Researcher: A phenylalanine sits on a strand of this target's sheet, with a glutamine and an aspartate in the loop just before it. The target is a nuclear transport factor 2 family protein from Erythrobacteraceae, possibly just one domain of it, and the binder is a 70-residue minibinder.

Target: MRTGKIQAIAALGLTAILSGPALAETPDKRGIAAFVAAAQKATSTGEPEDIEAYVAFMTPDVVDEHVPYGVEFTGRDFFRENLPNKAQTVVSLTYSLDRIVRGQDFALVSYDYESIERAGEETVTYTGRWILSLEYDEAGLVKRIRRFRG

Starting binder: SEEIEKKKKEVRELFDTELVEKYFKEGKFSKALEMLIDFMKKYPKLVFAAMLVQEEEMKNAGLKTGSVSD

In silico complex, binder last:
């Protein structure tokens, strides 16, 4: 049993299992990095296999909240329907994972991005940083993504 | 950098990091997260600095954190 916090249950040297509502548990650092890598791959390629690998990290009713734009989208189907078109504009996409802050049932993730995209007959390079808030269900699947400009 | 340290100072002045740390220590994670998300929505220019401050406060409280780049 993994514990991620200084809490009263650690003082007794016992791992407590709560029997009420199931407790969500955040994946370890490698699992969170794998989520970011899957996002990069699916967004870069738009291939069905890559998109399925990405949404497999998520609950079926996942909410993807884009905070700077004030919009949100629900369900894995949003990614299946939109990432193929997005990928057609992508020449190159790189996410560089910087920091992960893990809580019991959430993570904050920062990553830098470089996206080289087609703009008519030219290419345009976009760079920036996103900060994600990821909320998890009891199976360790992402149930909500909040995207903040970093 | 000097710019990020200035923004972290602004976060500590505007955000009750001690209350959020107390909620984390008491296991009230949903309340702590709600406060942090509300702050980050209200002050979009301080989001990264708020994340860094939160990481520091969790380390000071002995909670697990990590930088992938380290």
């Amino acid at each position: 049993m993994r514990t991620g916090k200084i809490q009263a249950i650690a003082a007794l040297g016992l791992t407590a299992i709560l029997s009420g509502p199931a407790l969500a548990e955040t994946p370890d650092k490698r699992g969170i990095a794998a989520f970011v890598a899957a996002a990069q791959k699916a967004t870069s390629t738009g291939e069905p296999e890559d998109i399925e690998a990405y949404v497999a990290f998520m609950t079926p009713d996942v909410v993807d909240e884009h905070v700077p734009y004030g919009v949100e989208f629900t369900g894995r189907d949003f990614f299946r329907e939109n990432l193929p078109n997005k990928a057609q504009t992508v020449v190159s996409l790189t996410y560089s994972l910087d920091r992960i802050v893990r809580g019991q049932d959430f993570a904050l993730v920062s990553y830098d991005y470089e996206s080289i995209e087609r703009a008519g007959e030219e290419t345009v390079t976009y760079t920036g940083r996103w900060i994600l808030s990821l909320e998890y269900d009891e199976a360790g699947l992402v149930k909500r993504i909040r995207r903040f400009r970093g | 950098s000097e710019e990020i340290e200035k923004k972290k100072k602004e976060v500590r002045e505007l955000f009750d990091t001690e209350l959020v740390e107390k909620y984390f220590k008491e296991g009230k994670f949903s309340k702590a997260l709600e406060m942090l998300i509300d702050f980050m929505k209200k002050y979009p220019k301080l989001v990264f600095a708020a994340m860094l401050v939160q990481e520091e406060e969790m380390k000071n409280a002995g909670l697990k954190t990590g930088s992938v780049s380290d």

How do they meet?

Modeller: The structures and binding effects are all computed, not measured, and may be mistaken. That phenylalanine is the target's F106, touched by the binder's F24 and L33. Binder helices 3 and 4 lie across the sheet, and the tail runs beside target residues D98 to I100.

Researcher: What does L52→M do, in the binder's helix 4?

Modeller: It brings a large predicted loss. L52 rests against the target's R99, and with methionine no reliable pose emerges. Both side chains are hydrophobic, so leucine's branched shape may be what matters. We keep the starting design.

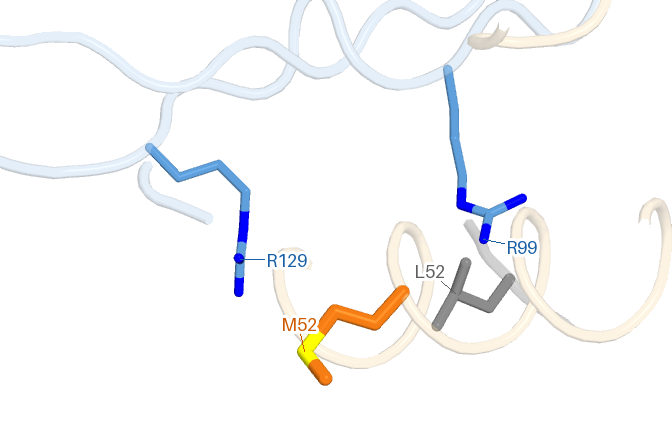
L52→M overlaid near target R99 and R129, with the old side chain gray, the new one orange and target residues blue. Only one of the repeated predictions is pictured each time, with dashes for its possible hydrogen bonds; the text goes by what most predictions agree on, which may be fewer bonds.

Researcher: And V47→M, in the same helix?

Modeller: Computed binding goes down sharply. Valine sits against the target's I131 and F148, whereas the methionine variant cannot be placed with confidence. A longer side chain probably has too little room, so valine stays.

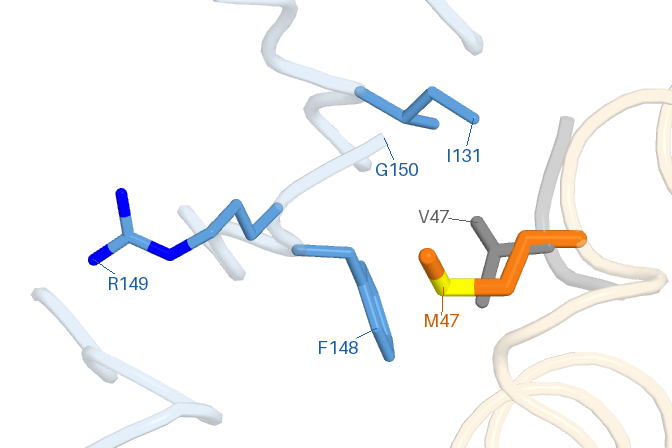
V47→M beside target I131 and F148.

Researcher: Next door, what about F48→E?

Modeller: That is predicted to destabilize the complex severely, and we drop it. F48 lies on the target's R129 and I131; glutamate leaves no trustworthy pose. It could in principle pair with the arginine, but I suspect losing the ring and putting an acid near the target's D98 cost more.

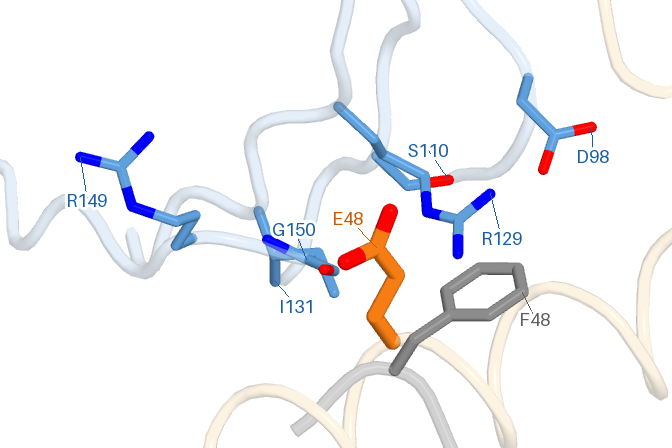
F48→E overlaid near target D98, R129 and I131.

Researcher: How does V47→W fare?

Modeller: It is a large predicted loss, so the starting design stands. Valine's fit against the target's I131 and F148 again gives way to an uncertain pose. Methionine and tryptophan are both larger than valine, which suggests a tight space.

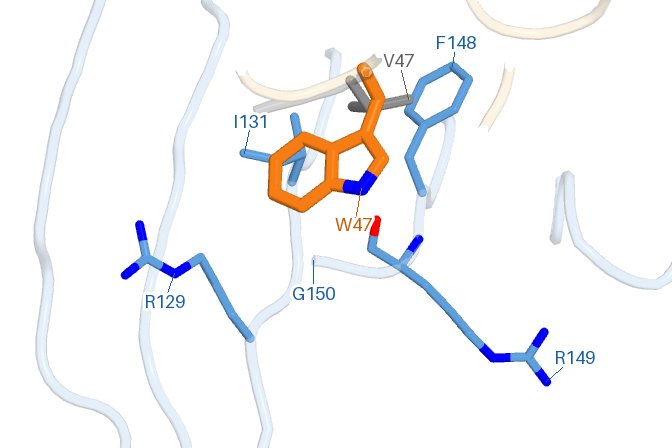
V47→W among target R129, I131 and F148.

Researcher: What happens with M51→V, a turn further along?

Modeller: Computed binding is about level, and we keep methionine. It reaches the target's R99, V101, L108, V109, S110 and I131, while the shorter valine meets only I131. Binder L36 picks up target L108, and binder F48 trades I131 for G150. Such adjustments may compensate, but a wide reach apparently isn't essential here.

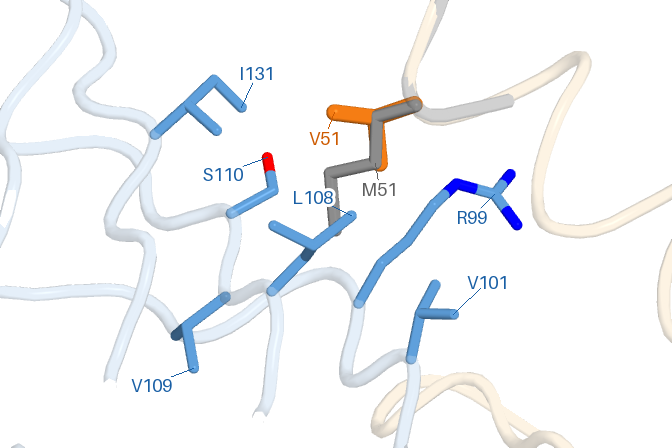
M51→V with target R99, V101, L108 and I131.

Researcher: In helix 3, what does F29→Y do?

Modeller: It makes no real predicted difference and isn't kept. Either ring leans on the target's Q104, and the added hydroxyl finds no hydrogen bond. In the tail, binder S67 loses its backbone hydrogen bond to target K29.

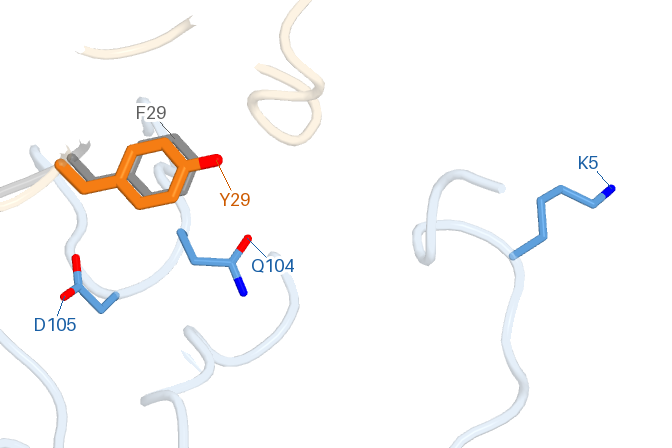
F29→Y near target Q104 and D105.

Researcher: And the same substitution in helix 4, F48→Y?

Modeller: Here computed binding goes up. The ring stays on the target's R129 and I131, and now also touches D98 and hydrogen-bonds to it. Tyrosine plausibly suits a spot with both a hydrophobic surface and an acid, though the pose shifts too. This becomes the best design so far.

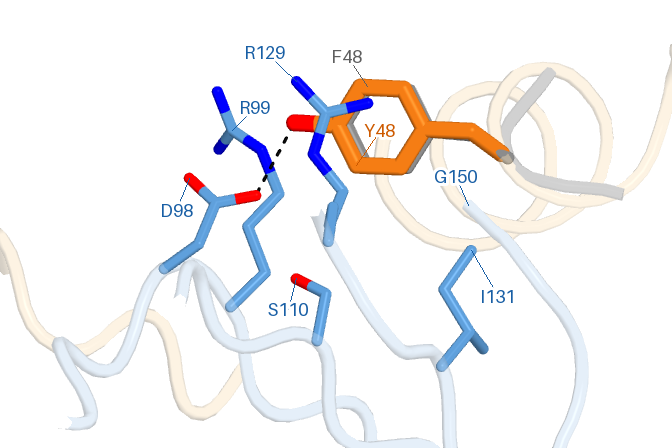
F48→Y overlaid with target D98, R129 and I131.

Researcher: On top of that, what does Q54→L bring?

Modeller: A large predicted gain, which we carry forward. The glutamine lies against L14 and L18 near the target's N-terminus; with leucine the pose shifts and the side chain settles on target F106. Binder M58 joins it there and binder L36 reaches target L108, although M51 leaves target V109 and G66 loses its backbone hydrogen bond to target I100. A fuller hydrophobic cluster around the ring likely outweighs those losses.

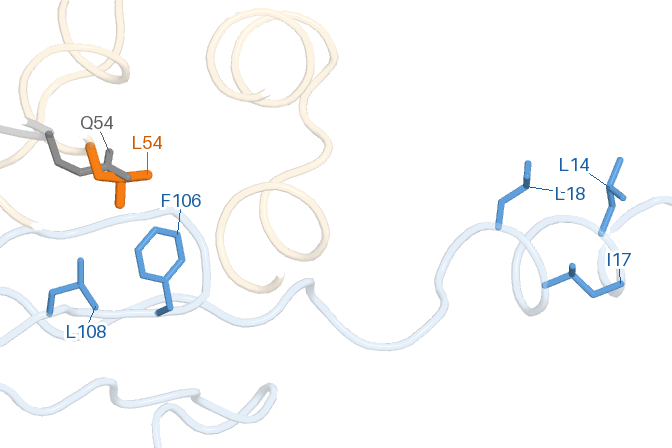
Q54→L with target L14, L18, F106 and L108.

Researcher: Back in helix 3, how about F29→E?

Modeller: It is predicted to stabilize the complex. Where phenylalanine only leans on the target's Q104, glutamate also hydrogen-bonds to its backbone and touches F106. Binder M58 gains contact with target V101 too. The new bond seems worth placing a negative charge near the target's D105. The best design so far now carries F29→E + F48→Y + Q54→L.

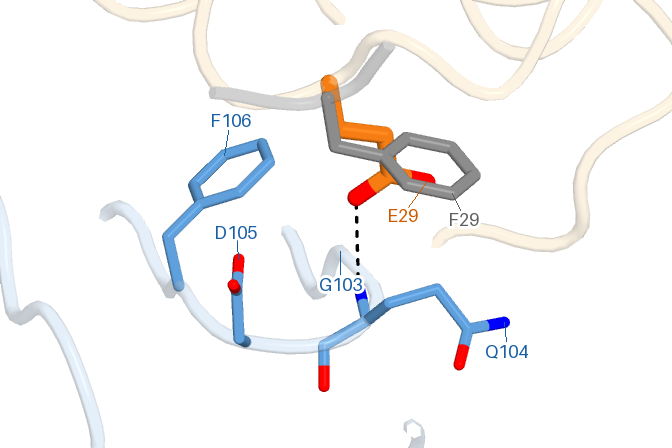
F29→E beside target Q104, D105 and F106.

Researcher: What does M51→I do in that design?

Modeller: Computed binding hardly moves, so methionine stays. Isoleucine keeps the target's L108 and I131 but gives up R99 and S110. Taken with the valine result, this suggests the position accepts several aliphatic shapes.

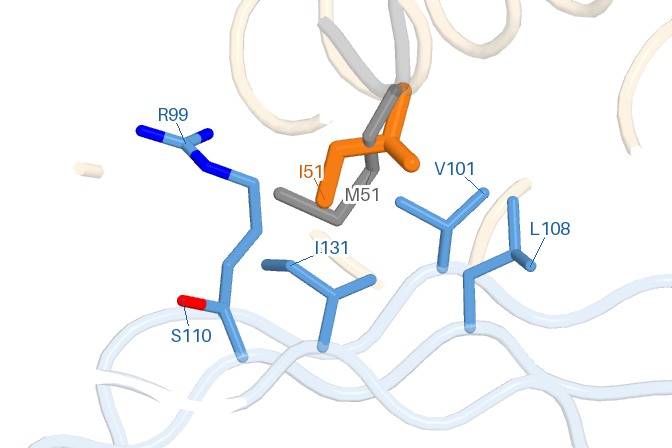
M51→I with target R99, L108, S110 and I131.

Researcher: And K41→R, in helix 3?

Modeller: There is no appreciable predicted gain or loss. Both residues form a salt bridge with the target's E65 and sit near the like charge of R146. Arginine lacks lysine's contacts with target V67 and F148, so the shared charge may count for more than the packing. We keep lysine.

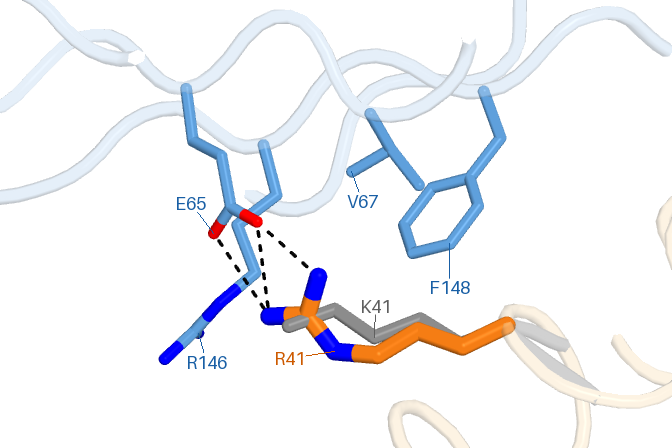
K41→R among target E65, V67, R146 and F148.

Researcher: Out in the tail, what comes of V68→Y?

Modeller: Computed binding stays about the same. Valine touches the target's I100, tyrosine adds L97 and R99, and binder E29 picks up target G103. Extra contact from a loop that may be mobile seems to be worth little, and the change isn't kept.

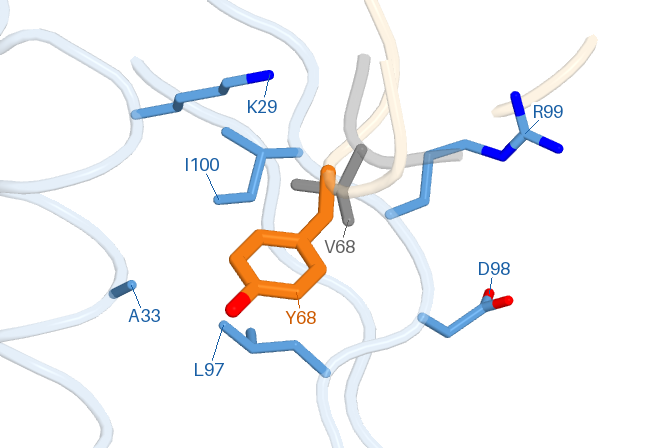
V68→Y near target L97, R99 and I100.

Researcher: What about M40→Y, in helix 3?

Modeller: That is a predicted loss, so we retain methionine. Both side chains meet the target's F148, and the variant even adds contacts, from binder E29 to target G103 and binder Y48 to target S110. The contacts don't explain the drop; perhaps a rigid ring fits less easily than a flexible chain.

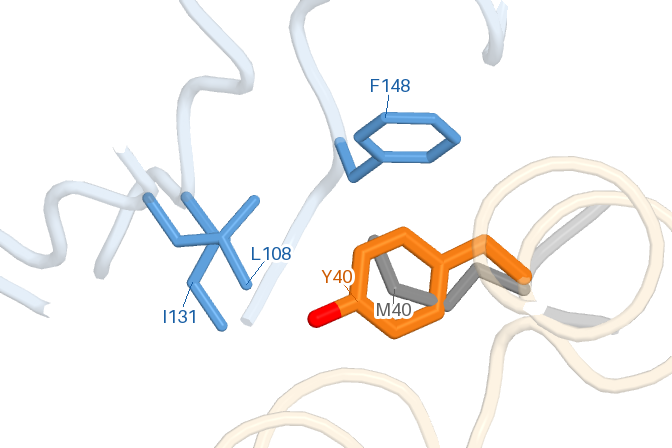
M40→Y with target L108, I131 and F148.

Researcher: How does E55→I turn out, in helix 4?

Modeller: Computed binding falls steeply, and glutamate stays. Isoleucine still touches the target's V101 but cannot form the salt bridge with R99. Binder F24 and L54 also come off target F106. Y48 reaches target G150, M51 regains V109 and E29 moves clear of D105, evidently without making up for it. The charge pair may help hold the helix in position.

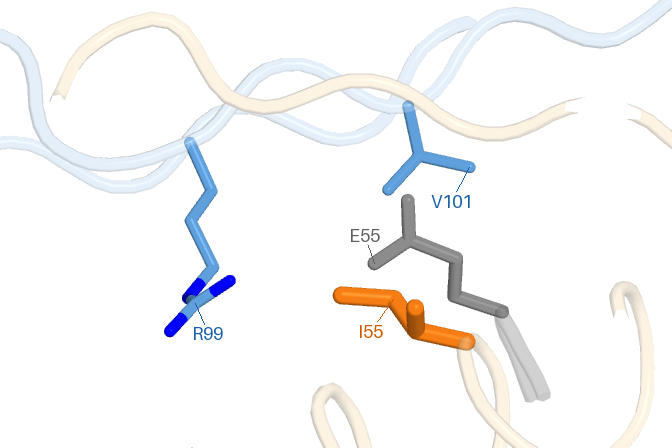
E55→I beside target R99 and V101.

Researcher: And S67→D, in the tail?

Modeller: The predicted effect is neutral, and we keep serine. It now only grazes the target's K29 and I100. Aspartate rests against K29 but forms no salt bridge, which may be why the opposite charges bring no benefit.

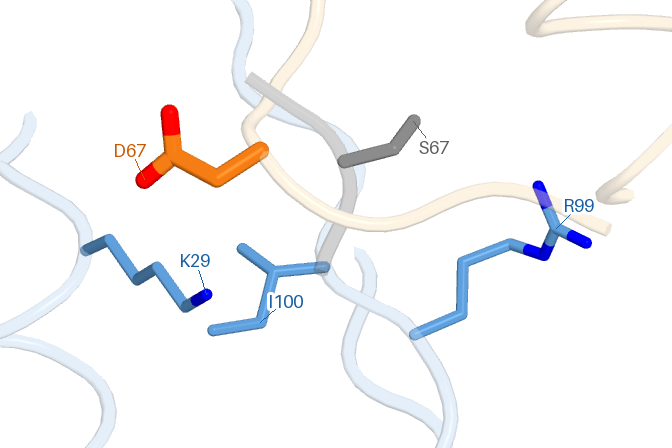
S67→D near target K29 and I100.

Researcher: What does L36→E do, in helix 3?

Modeller: It leaves computed binding essentially unchanged, so it isn't adopted. Glutamate touches the target's L108 just as leucine does. Possibly its methylene groups supply the contact while the charged tip stays in water.

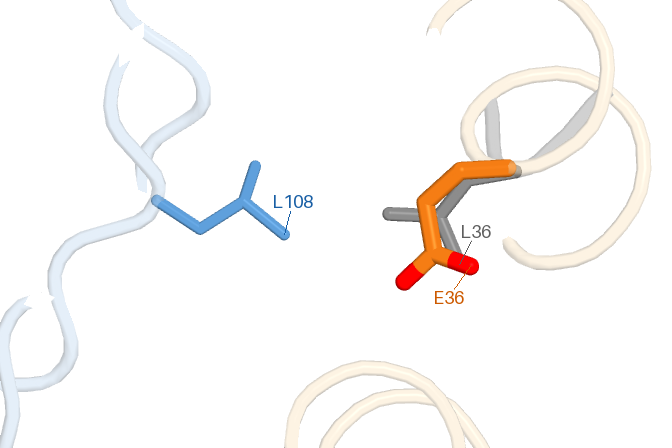
L36→E beside target L108.

Researcher: What about E29→Q?

Modeller: It is predicted neither to stabilize nor to destabilize the complex noticeably. Glutamine keeps the hydrogen bond to the backbone of target Q104 and the contacts with Q104 and F106, while removing the like charge near D105. I infer that the charge matters little either way. Glutamate remains.

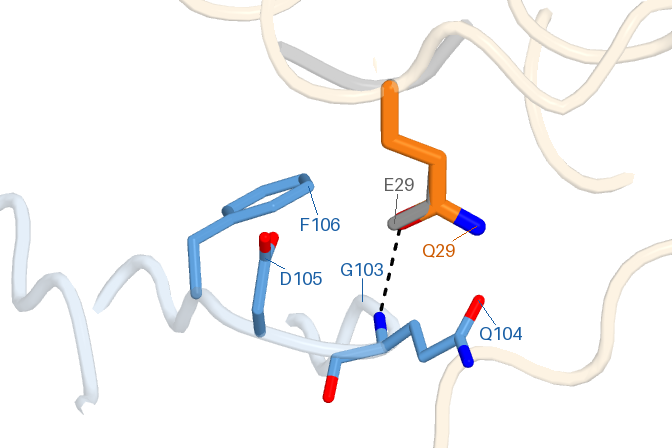
E29→Q with target Q104, D105 and F106.

Researcher: And E29→I?

Modeller: The result is a large predicted loss, and we discard it. Isoleucine touches the target's F106 but loses Q104, hydrogen bond included, and binder F24 slips off F106. Glutamate and glutamine both make that bond, while phenylalanine, tyrosine and isoleucine don't, so it probably explains the preference here.

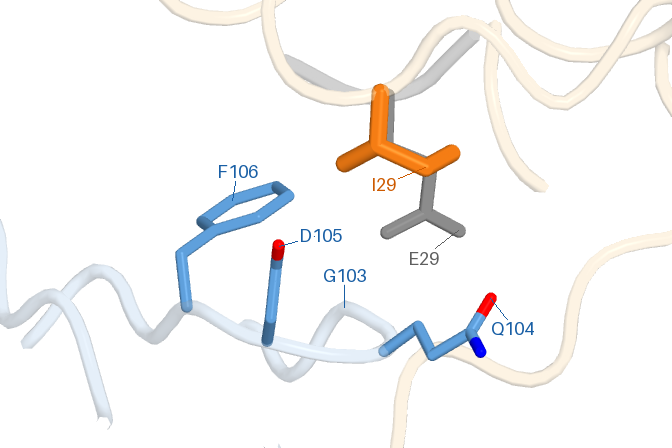
E29→I near target Q104, D105 and F106.

Researcher: Which design comes out best overall?

Modeller: The one with F29→E + F48→Y + Q54→L. It shows a large predicted gain over the start, and its interface is modelled with confidence.

Final binder: SEEIEKKKKEVRELFDTELVEKYFKEGKESKALEMLIDFMKKYPKLVYAAMLVLEEEMKNAGLKTGSVSD

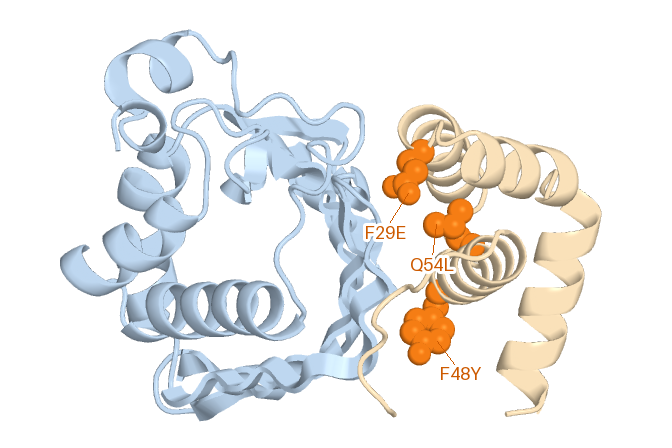
The final complex, with the target pale blue, the binder pale orange and the changed side chains as orange spheres.

Researcher: So what does this target want from a binder?

Modeller: The predictions favor hydrophobic cover on the sheet, with well-placed polar partners around it. Binder F24, L33, L54 and M58 surround the target's F106, and leucine at 54 does much better than glutamine. Binder I37, M40 and V47 cover target F148, with a compact side chain preferred at 47.

Among the polar partners, the predictions favor tyrosine at binder position 48 for target D98, glutamate or glutamine at 29 for the backbone of Q104, and glutamate at 55 for R99, with leucine at 52 against that same arginine. Lysine and arginine serve equally at 41, opposite target E65. Binder positions 36, 51, 67 and 68 tolerate the changes tried.

The changes to avoid, by these predictions, are larger residues at 47, tyrosine at 40, glutamate at 48, methionine at 52, and isoleucine in place of the polar side chain at 29 or 55.